# A nanobody against carboxy-S-adenosyl-L-methionine synthase

The nanobody covers a mostly polar surface of bacterial carboxy-S-adenosyl-L-methionine synthase, where strands meet loops and helices. Glutamines and acidic side chains share this patch with an isoleucine and a cysteine. All structures and binding effects described here are computed predictions, not laboratory measurements.

Target sequence: MTMSDNNQTDTLFSTPMHTAPFEFNAQVADVFDNMIQRSVPGYGFLLDVIGVLAQRYGQADSQCYDLGCSLGTTTLRLRQNLPASCHVIGVDNSAAMVSRCQHNMARDNSQASYEICQQNIQDTQISNASIVILNFTLQFIEDQERQAILNDISAGMKPGAVLLLAEKIRFDSAAQQELQTDLYHDFKRYQGYSDLEVAQKRAALENVLVPNTLEQHQQRLQEAGFNQIEVCMQCFNFCALLAFK

Starting nanobody: QVQLQESGGGLVQAGGSLRLSCAASEHADSLILMGWFRQAPGKEREFVAAINLRSGNTYYADSVKGRFTISRDNAKRTQYLQMSSLKPEDTAVYYCAAASGVLKVDRPSNYEYWGQGTQVTVSS

This is the structural model for those sequences.
């Protein structure tokens, strides 16, 4: 079972430690499935949305991209629900994530072909694409690079194609920002994280996450040439958008 | 270690045709992208054409679309650039290049392996 190797209980921040920048290394890979399930509200629903998109929008003989594929949970959900003639491309710049993703994909028996590449999403050739996934990925990219990435994605997408963009968002209203942040931290405590773990994960991510507002994401997608942009999920300060060509 | 060997260059009259070949020492398992670049004297290396060996997708610079065709022969582990309707401005050293990722095709820095080049000269 591919997911059992990467679903160890996330205790990465359970003891006090010196603040260090978060990175996607082997230690993170060991607990990643548990960490994301407990840290991202609505994650299971989002995986179901991806399965639905694969079945409805996967075009025969097209390519489907998982940009920032991590362990391949999203990549597998795509592949398992696509027409056999589709080709799935997973991209991540972490050697540890790519190695684990390749292992997990090799154990899957779906018919669509695939490849997992260690490379930056900025360098990725998007072409003949019917589905593109940015699942909690764009937030780790320098803000000034984000428009160019969406432009490249849009240019490589076929008529009728869909982009899923899932992100942690921020709010311009101080009251809304505080409310959503507090509820999100309560969610993590409900999922079993201690107050120390919540504080340490927050501190570790401050140097790597650059969240945008929902409106910034919508405007960036519109400027990239997407004609229809829909919110499909918002849970606290997390959202998912669908953008259609 | 992947090594690329170009062949097929030469002198040809304008309007003529030429076929370049690129043989790879280890073609299949690690390579995903193969491409052609060219460099005229005093100019930067420019993209000509590329093929994704997995998907079969092909890519062409605007200056060569409709005149050049990139293809592969899986049995010979060789890719070809068929050049037709050649013009004096096509005169350059042509380089074969390859990479192991699904990378933007028109950036020389994305290619890990390079051949030594073959001269194409188109006389008016």
């Amino acid at each position: 079972m591919t997911m059992s190797d990467n679903n160890q209980t996330d205790t990465l921040f359970s003891t006090p430690m010196h603040t260090a920048p978060f990175e996607f290394n082997a230690q993170v890979a060991d607990v990643f499935d548990n960490m994301i399930q407990r840290s991202v509200p609505g994650y299971g629903f989002l995986l179901d949305v991806i399965g639905v998109l694969a079945q409805r929008y996967g075009q025969a003989d097209s390519q489907c991209y998982d940009l920032g594929c991590s362990l391949g949970t999203t990549t597998l959900r795509l592949r398992q629900n696509l027409p056999a003639s589709c080709h799935v491309i997973g991209v991540d710049n972490s050697a540890a994530m790519v190695s684990r993703c390749q292992h997990n994909m090799a154990r899957d028996n779906s018919q669509a072909s695939y490849e997992i590449c260690q490379q930056n999403i900025q360098d990725t050739q998007i072409s003949n694409a019917s589905i593109v996934i940015l699942n909690f990925t764009l937030q780790f990219i320098e803000d000034q690079e984000r428009q160019a990435i969406l432009n490249d994605i849009s240019a490589g997408m076929k008529p009728g194609a869909v982009l899923l963009l899932a992100e942690k968002i921020r709010f311009d209203s101080a009251a809304q920002q505080e409310l959503q942040t507090d509820l999100y931290h309560d969610f993590k405590r409900y999922q079993g994280y201690s107050d120390l773990e919540v504080a340490q994960k927050r501190a570790a991510l401050e140097n790597v996450l650059v969240p945008n507002t929902l409106e910034q994401h919508q405007q960036r997608l519109q400027e990239a040439g997407f004609n229809q942009i829909e919110v499909c999920m918002q849970c606290f300060n997390f959202c998912a958008l669908l953008a259609f060509k | 270690q992947v090594q690329l060997q170009e062949s097929g260059g030469g002198l040809v009259q304008a309007g003529g045709s030429l076929r370049l070949s690129c043989a790879a020492s280890e073609h299949a398992d690690s390579l995903i992208l193969m491409g052609w670049f060219r460099q005229a004297p005093g100019k930067e290396r420019e993209f000509v054409a590329a093929i994704n060996l997995r998907s079969g997708n092909t890519y062409y610079a605007d200056s060569v679309k409709g005149r050049f065709t990139i293809s592969r022969d899986n049995a010979k582990r060789t890719q070809y650039l068929q050049m037709s309707s050649l013009k004096p401005e096509d005169t350059a050293v042509y380089y074969c290049a390859a990479a192991s990722g699904v990378l933007k095709v028109d950036r020389p820095s994305n290619y890990e392996y390079w051949g030594q080049g073959t001269q194409v000269t188109v006389s008016s």

Residues are numbered sequentially along each chain, not by an antibody scheme. Each trial mutates the running best, which at first is the starting nanobody.

## The CDR3 and CDR2 loops

Problem 1. What does K104→Y, in the binder's CDR3, do to the complex?

Solution. Computed binding goes down sharply, and lysine stays. K104 forms a salt bridge with target D152, hydrogen-bonds to the backbone of target Q122, and lies against target D123, pairing with it backbone to backbone. The tyrosine variant has no reliable placement. A neutral ring probably cannot replace a flexible, positive side chain among these acidic residues.

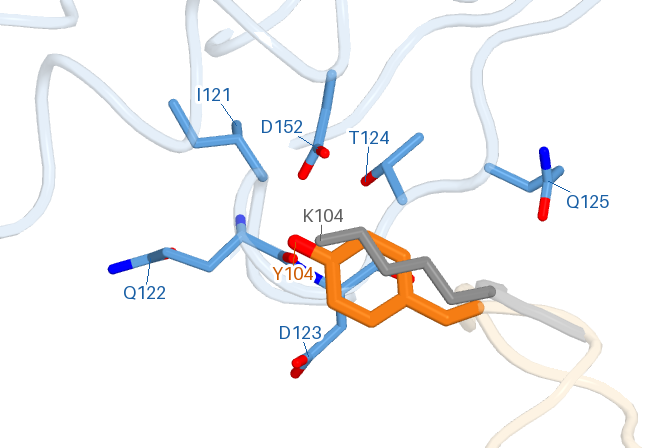
K104→Y is overlaid on the earlier pose near target Q122, D123 and D152, with the old side chain gray, the new one orange and target residues blue. Only one of the repeated predictions is pictured each time, with dashes for its possible hydrogen bonds; the text counts only contacts that most of the models share.

Problem 2. How does the binder respond to G101→W, also in CDR3?

Solution. The predicted effect is strongly negative, so glycine is kept. G101 only grazes target C117 and Q119, and with tryptophan the binder cannot be placed with confidence. The loop may need glycine's small size or its backbone freedom.

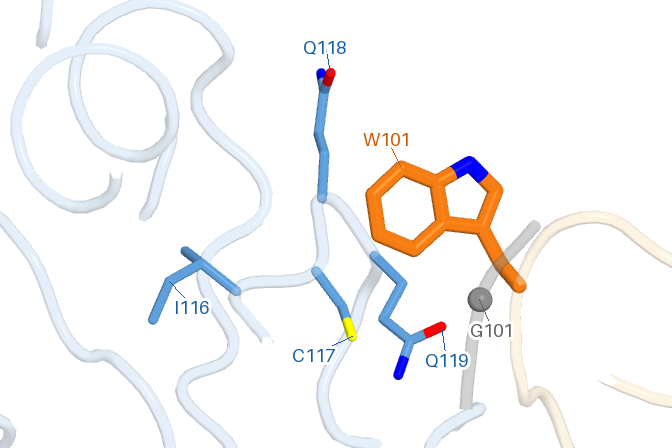
G101→W is shown beside target C117 and Q119.

Problem 3. N57→I puts a hydrophobic side chain in CDR2. What follows?

Solution. The modelled interface improves, and I57 joins the running best. N57 hydrogen-bonds to target Q63, whereas isoleucine rests against target S127. Binder S55 also loses its hydrogen bond to Q63, and binder R54 its packing on target E115. Nonpolar contact may be worth more here than hydrogen bonds that compete with water.

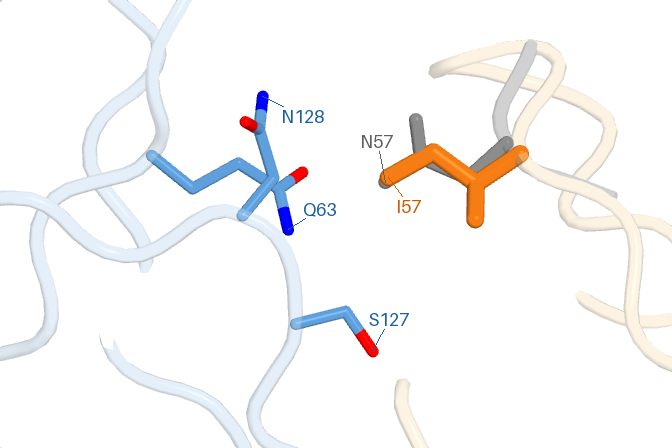
N57→I appears with target Q63, S127 and N128.

Problem 4. What is the effect of V105→I, which adds one carbon to CDR3?

Solution. Computed binding drops steeply, and valine remains. V105 hydrogen-bonds through its backbone to target Q125. Isoleucine could in principle do the same, yet no dependable pose emerges. Space may be tight, though the contacts do not establish this.

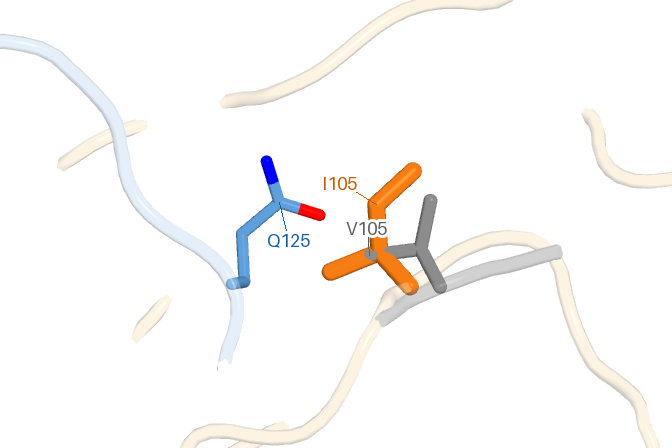
V105→I is drawn next to target Q125.

Problem 5. How does trimming a CDR3 side chain with V102→A turn out?

Solution. The predicted effect is neutral, and the running best keeps valine. Alanine gives up packing against target I89 and E115 but preserves the backbone hydrogen bonds to target Q119 and Q125. Binder R54 meanwhile trades its salt bridge with E115 for packing. The backbone at position 102 seems to matter more than the side chain.

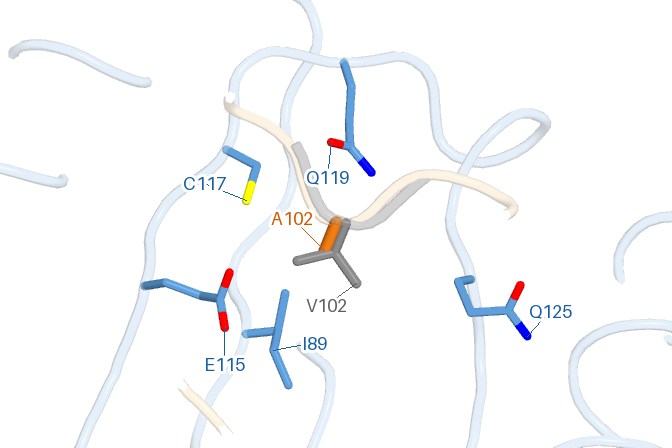
V102→A is shown among target I89, E115, C117, Q119 and Q125.

## CDR2 near target Q63 and E115

Problem 6. What happens when N52→H brings an imidazole ring into CDR2?

Solution. Computed binding goes up, and H52 is carried forward with I57. N52 has no stable contact with the target, while histidine hydrogen-bonds to target E115. Binder R54 loses its salt bridge to that glutamate. Histidine's longer reach plausibly brings this position into the interface.

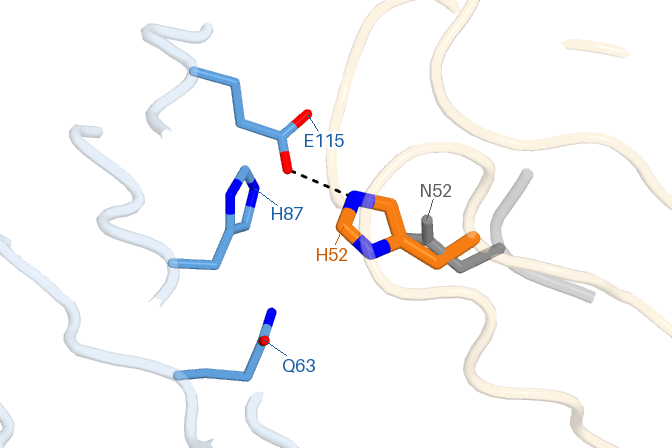
N52→H appears near target Q63, H87 and E115.

Problem 7. S55→G removes a small CDR2 side chain. How does the design fare?

Solution. The modelled interface deteriorates greatly, so serine stays. S55 only brushes target Q63, and glycine makes no lasting contact, although the salt bridge from binder R54 to target E115 returns. These contacts do not explain so large a loss. Glycine may loosen the loop.

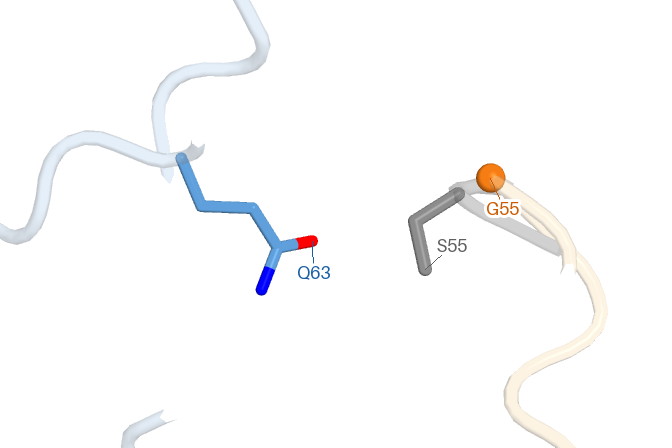
S55→G is drawn beside target Q63.

## The target loop from Q125 to S127

Problem 8. What comes of placing a positive charge in CDR2 with Y59→R?

Solution. The predicted effect is negative, and tyrosine is retained. Y59 lies against target Q125 and S127 and hydrogen-bonds to S127. Arginine keeps the Q125 packing and the S127 bond, and adds a bond to the backbone of target I126. However, packing on S127 disappears, as does the backbone bond from binder V105 to Q125. The added bond apparently cannot repay these losses.

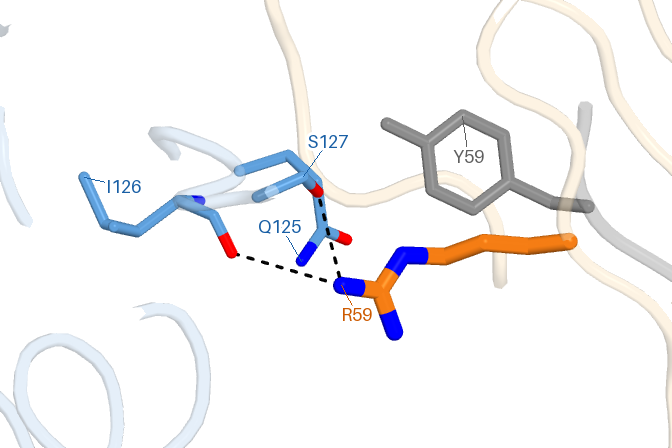
Y59→R is shown with target Q125, I126 and S127.

Problem 9. How does Y59→F, which removes only the hydroxyl, compare?

Solution. Computed binding is essentially unchanged, and Y59 stays. Phenylalanine still covers target Q125 and S127 but cannot hydrogen-bond to S127. This suggests that the ring supplies most of tyrosine's contribution.

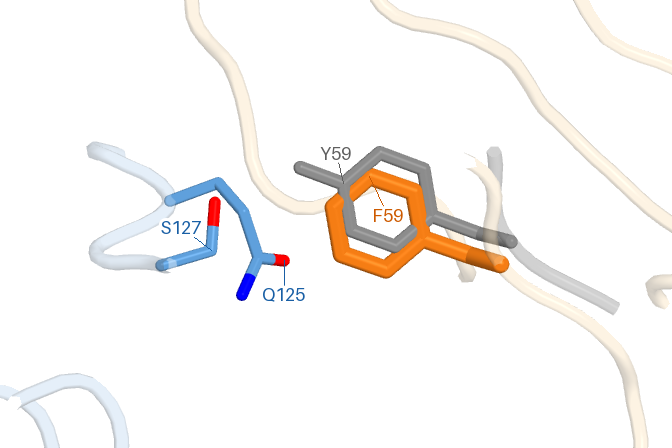
Y59→F appears beside target Q125 and S127.

Problem 10. And what does an amide do there, in Y59→Q?

Solution. Computed binding goes down, and the mutation is dropped. Glutamine only skims target Q125 and S127. Binder V105 again loses its bond to Q125, though binder K104 gains packing on target D152. Both nonaromatic replacements cost the V105 bond, so the ring may hold Q125 in position for CDR3.

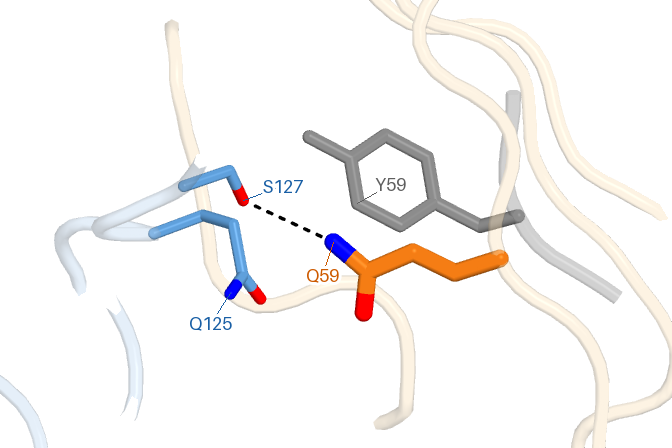
Y59→Q is drawn with target Q125 and S127.

## CDR3 along target Q119 and D123

Problem 11. What does the short, neutral side chain of K104→N do in CDR3?

Solution. The predicted effect is severely negative, and lysine remains. The variant has no trustworthy pose in which to trace lysine's former contacts with target Q122, D123 and D152. Since tyrosine fares similarly, the site probably needs positive charge, flexible reach or both.

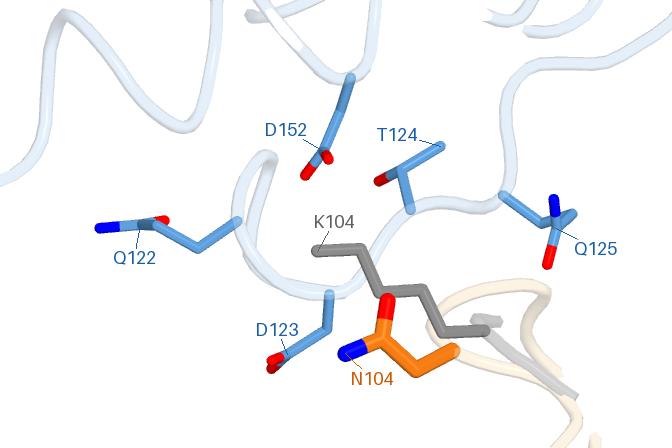
K104→N is overlaid on the earlier pose near target Q122, D123 and D152.

Problem 12. L103→N makes the neighbouring CDR3 residue polar. What is the result?

Solution. The modelled interface deteriorates, so leucine is kept. L103 packs against target Q119 and D123, while asparagine retains only Q119. Binder V102 also loses its packing on target E115 and C117, suggesting that this part of the loop sits less snugly.

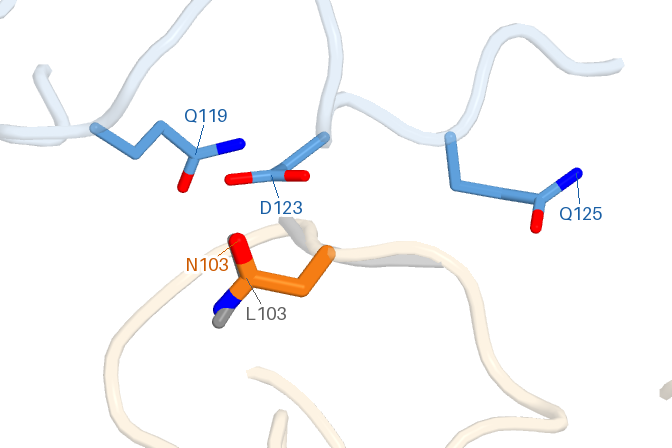
L103→N is shown near target Q119, D123 and Q125.

Problem 13. How does an aromatic ring fare at that position, with L103→Y?

Solution. Computed binding holds about level, and leucine stays. Like asparagine, tyrosine keeps target Q119 and loses D123, so that loss alone cannot explain the previous trial. Here binder V102 loses target C117 but retains E115. A bulky, largely nonpolar residue at 103 may be enough to seat the loop.

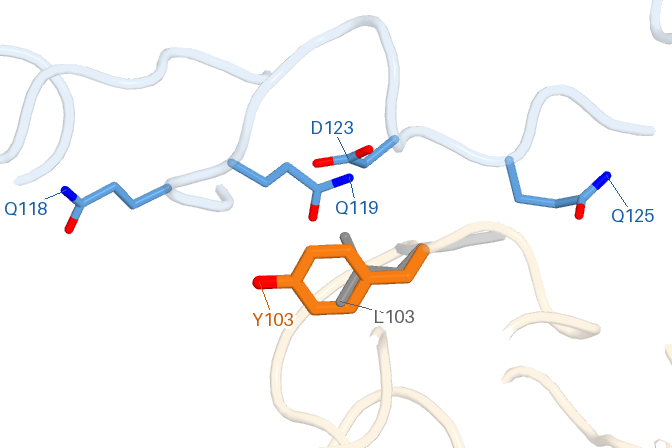
L103→Y appears with target Q118, Q119, D123 and Q125.

## The target strand bearing E115 and C117

Problem 14. What follows from G101→I, which adds a branched side chain to CDR3?

Solution. Computed binding falls heavily, and glycine remains. Its light touch on target C117 and Q119 gives way to a complex with no credible pose. As with tryptophan, crowding or backbone strain is a plausible cause.

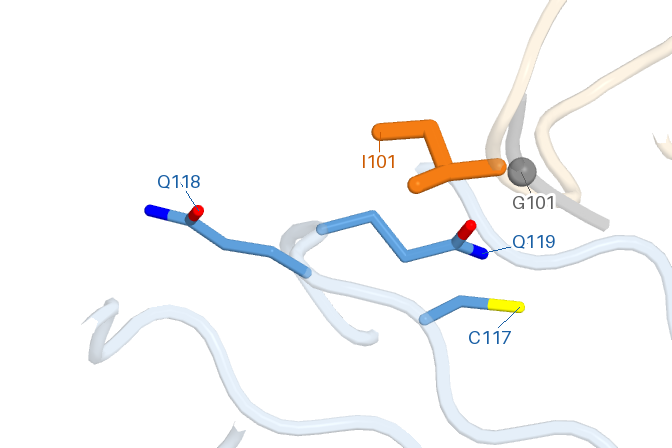
G101→I is overlaid on the earlier pose beside target C117, Q118 and Q119.

Problem 15. R54→G takes a long, charged side chain out of CDR2. What happens?

Solution. The predicted effect is positive, and G54 enters the running best. By this stage R54 leans on target E115 without a salt bridge, and glycine makes only glancing contact with target H87 and E115. The contacts alone do not explain the gain. Glycine may ease the loop's turn or spare the cost of ordering an arginine.

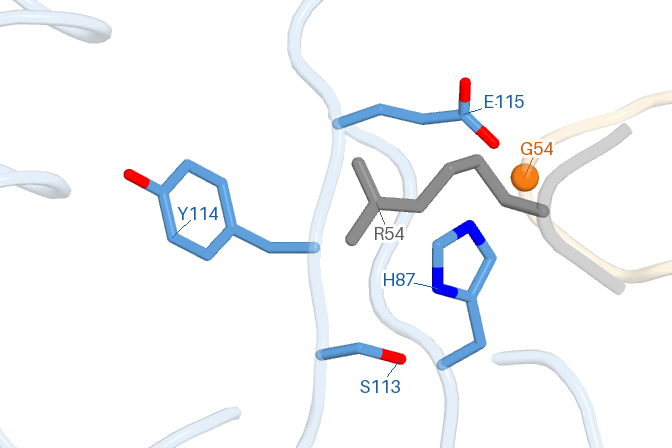
R54→G is drawn near target H87 and E115.

Problem 16. What does a single methyl group do in CDR3, through G101→A?

Solution. The modelled interface deteriorates markedly, and glycine is kept. Alanine grazes target C117 and Q119 just as glycine does, but contacts shift elsewhere. Target E115 gains packing from binder I32 and a hydrogen bond from binder H52, while losing binder V102. H52 no longer packs against target Q125, and binder I57 picks up target N128. Even a methyl may therefore change how the whole binder sits.

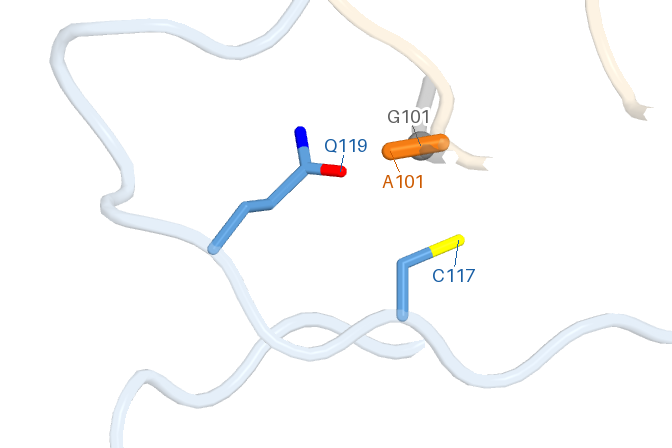
G101→A is shown beside target C117 and Q119.

## The assembled interface

The best design overall carries N52→H/R54→G/N57→I. Its predicted binding is far better than that of the starting nanobody, and its interface is modelled with confidence.

Final nanobody: QVQLQESGGGLVQAGGSLRLSCAASEHADSLILMGWFRQAPGKEREFVAAIHLGSGITYYADSVKGRFTISRDNAKRTQYLQMSSLKPEDTAVYYCAAASGVLKVDRPSNYEYWGQGTQVTVSS

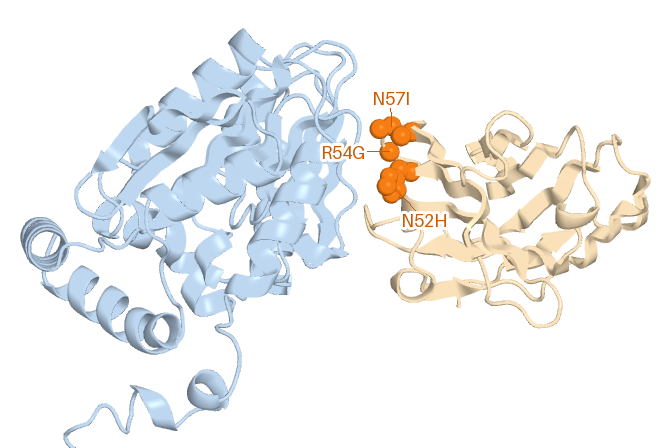
The final complex shows the target in pale blue and the binder in pale orange, with the mutated side chains as orange spheres.

## What this target wants from a binder

The predictions favor a CDR3 that hydrogen-bonds through the backbone of V102, K104 and V105 to target Q119, D123 and Q125. They prefer glycine at binder position 101, valine at 105, and lysine at 104 to reach target D152. Position 103 suits a bulky residue such as leucine or tyrosine, while 102 accepts valine or alanine.

In CDR2, they favor an aromatic ring at 59 over target Q125 and S127, with histidine at 52, glycine at 54, serine at 55 and isoleucine at 57. In the final model, H52 packs against target Q125 and I57 against target Q63, so their benefit may not depend on the contacts they first make.

The predictions argue against adding a side chain at 101, replacing K104 with a neutral residue, enlarging V105, making 103 small and polar, removing the ring at 59, or placing glycine at 55.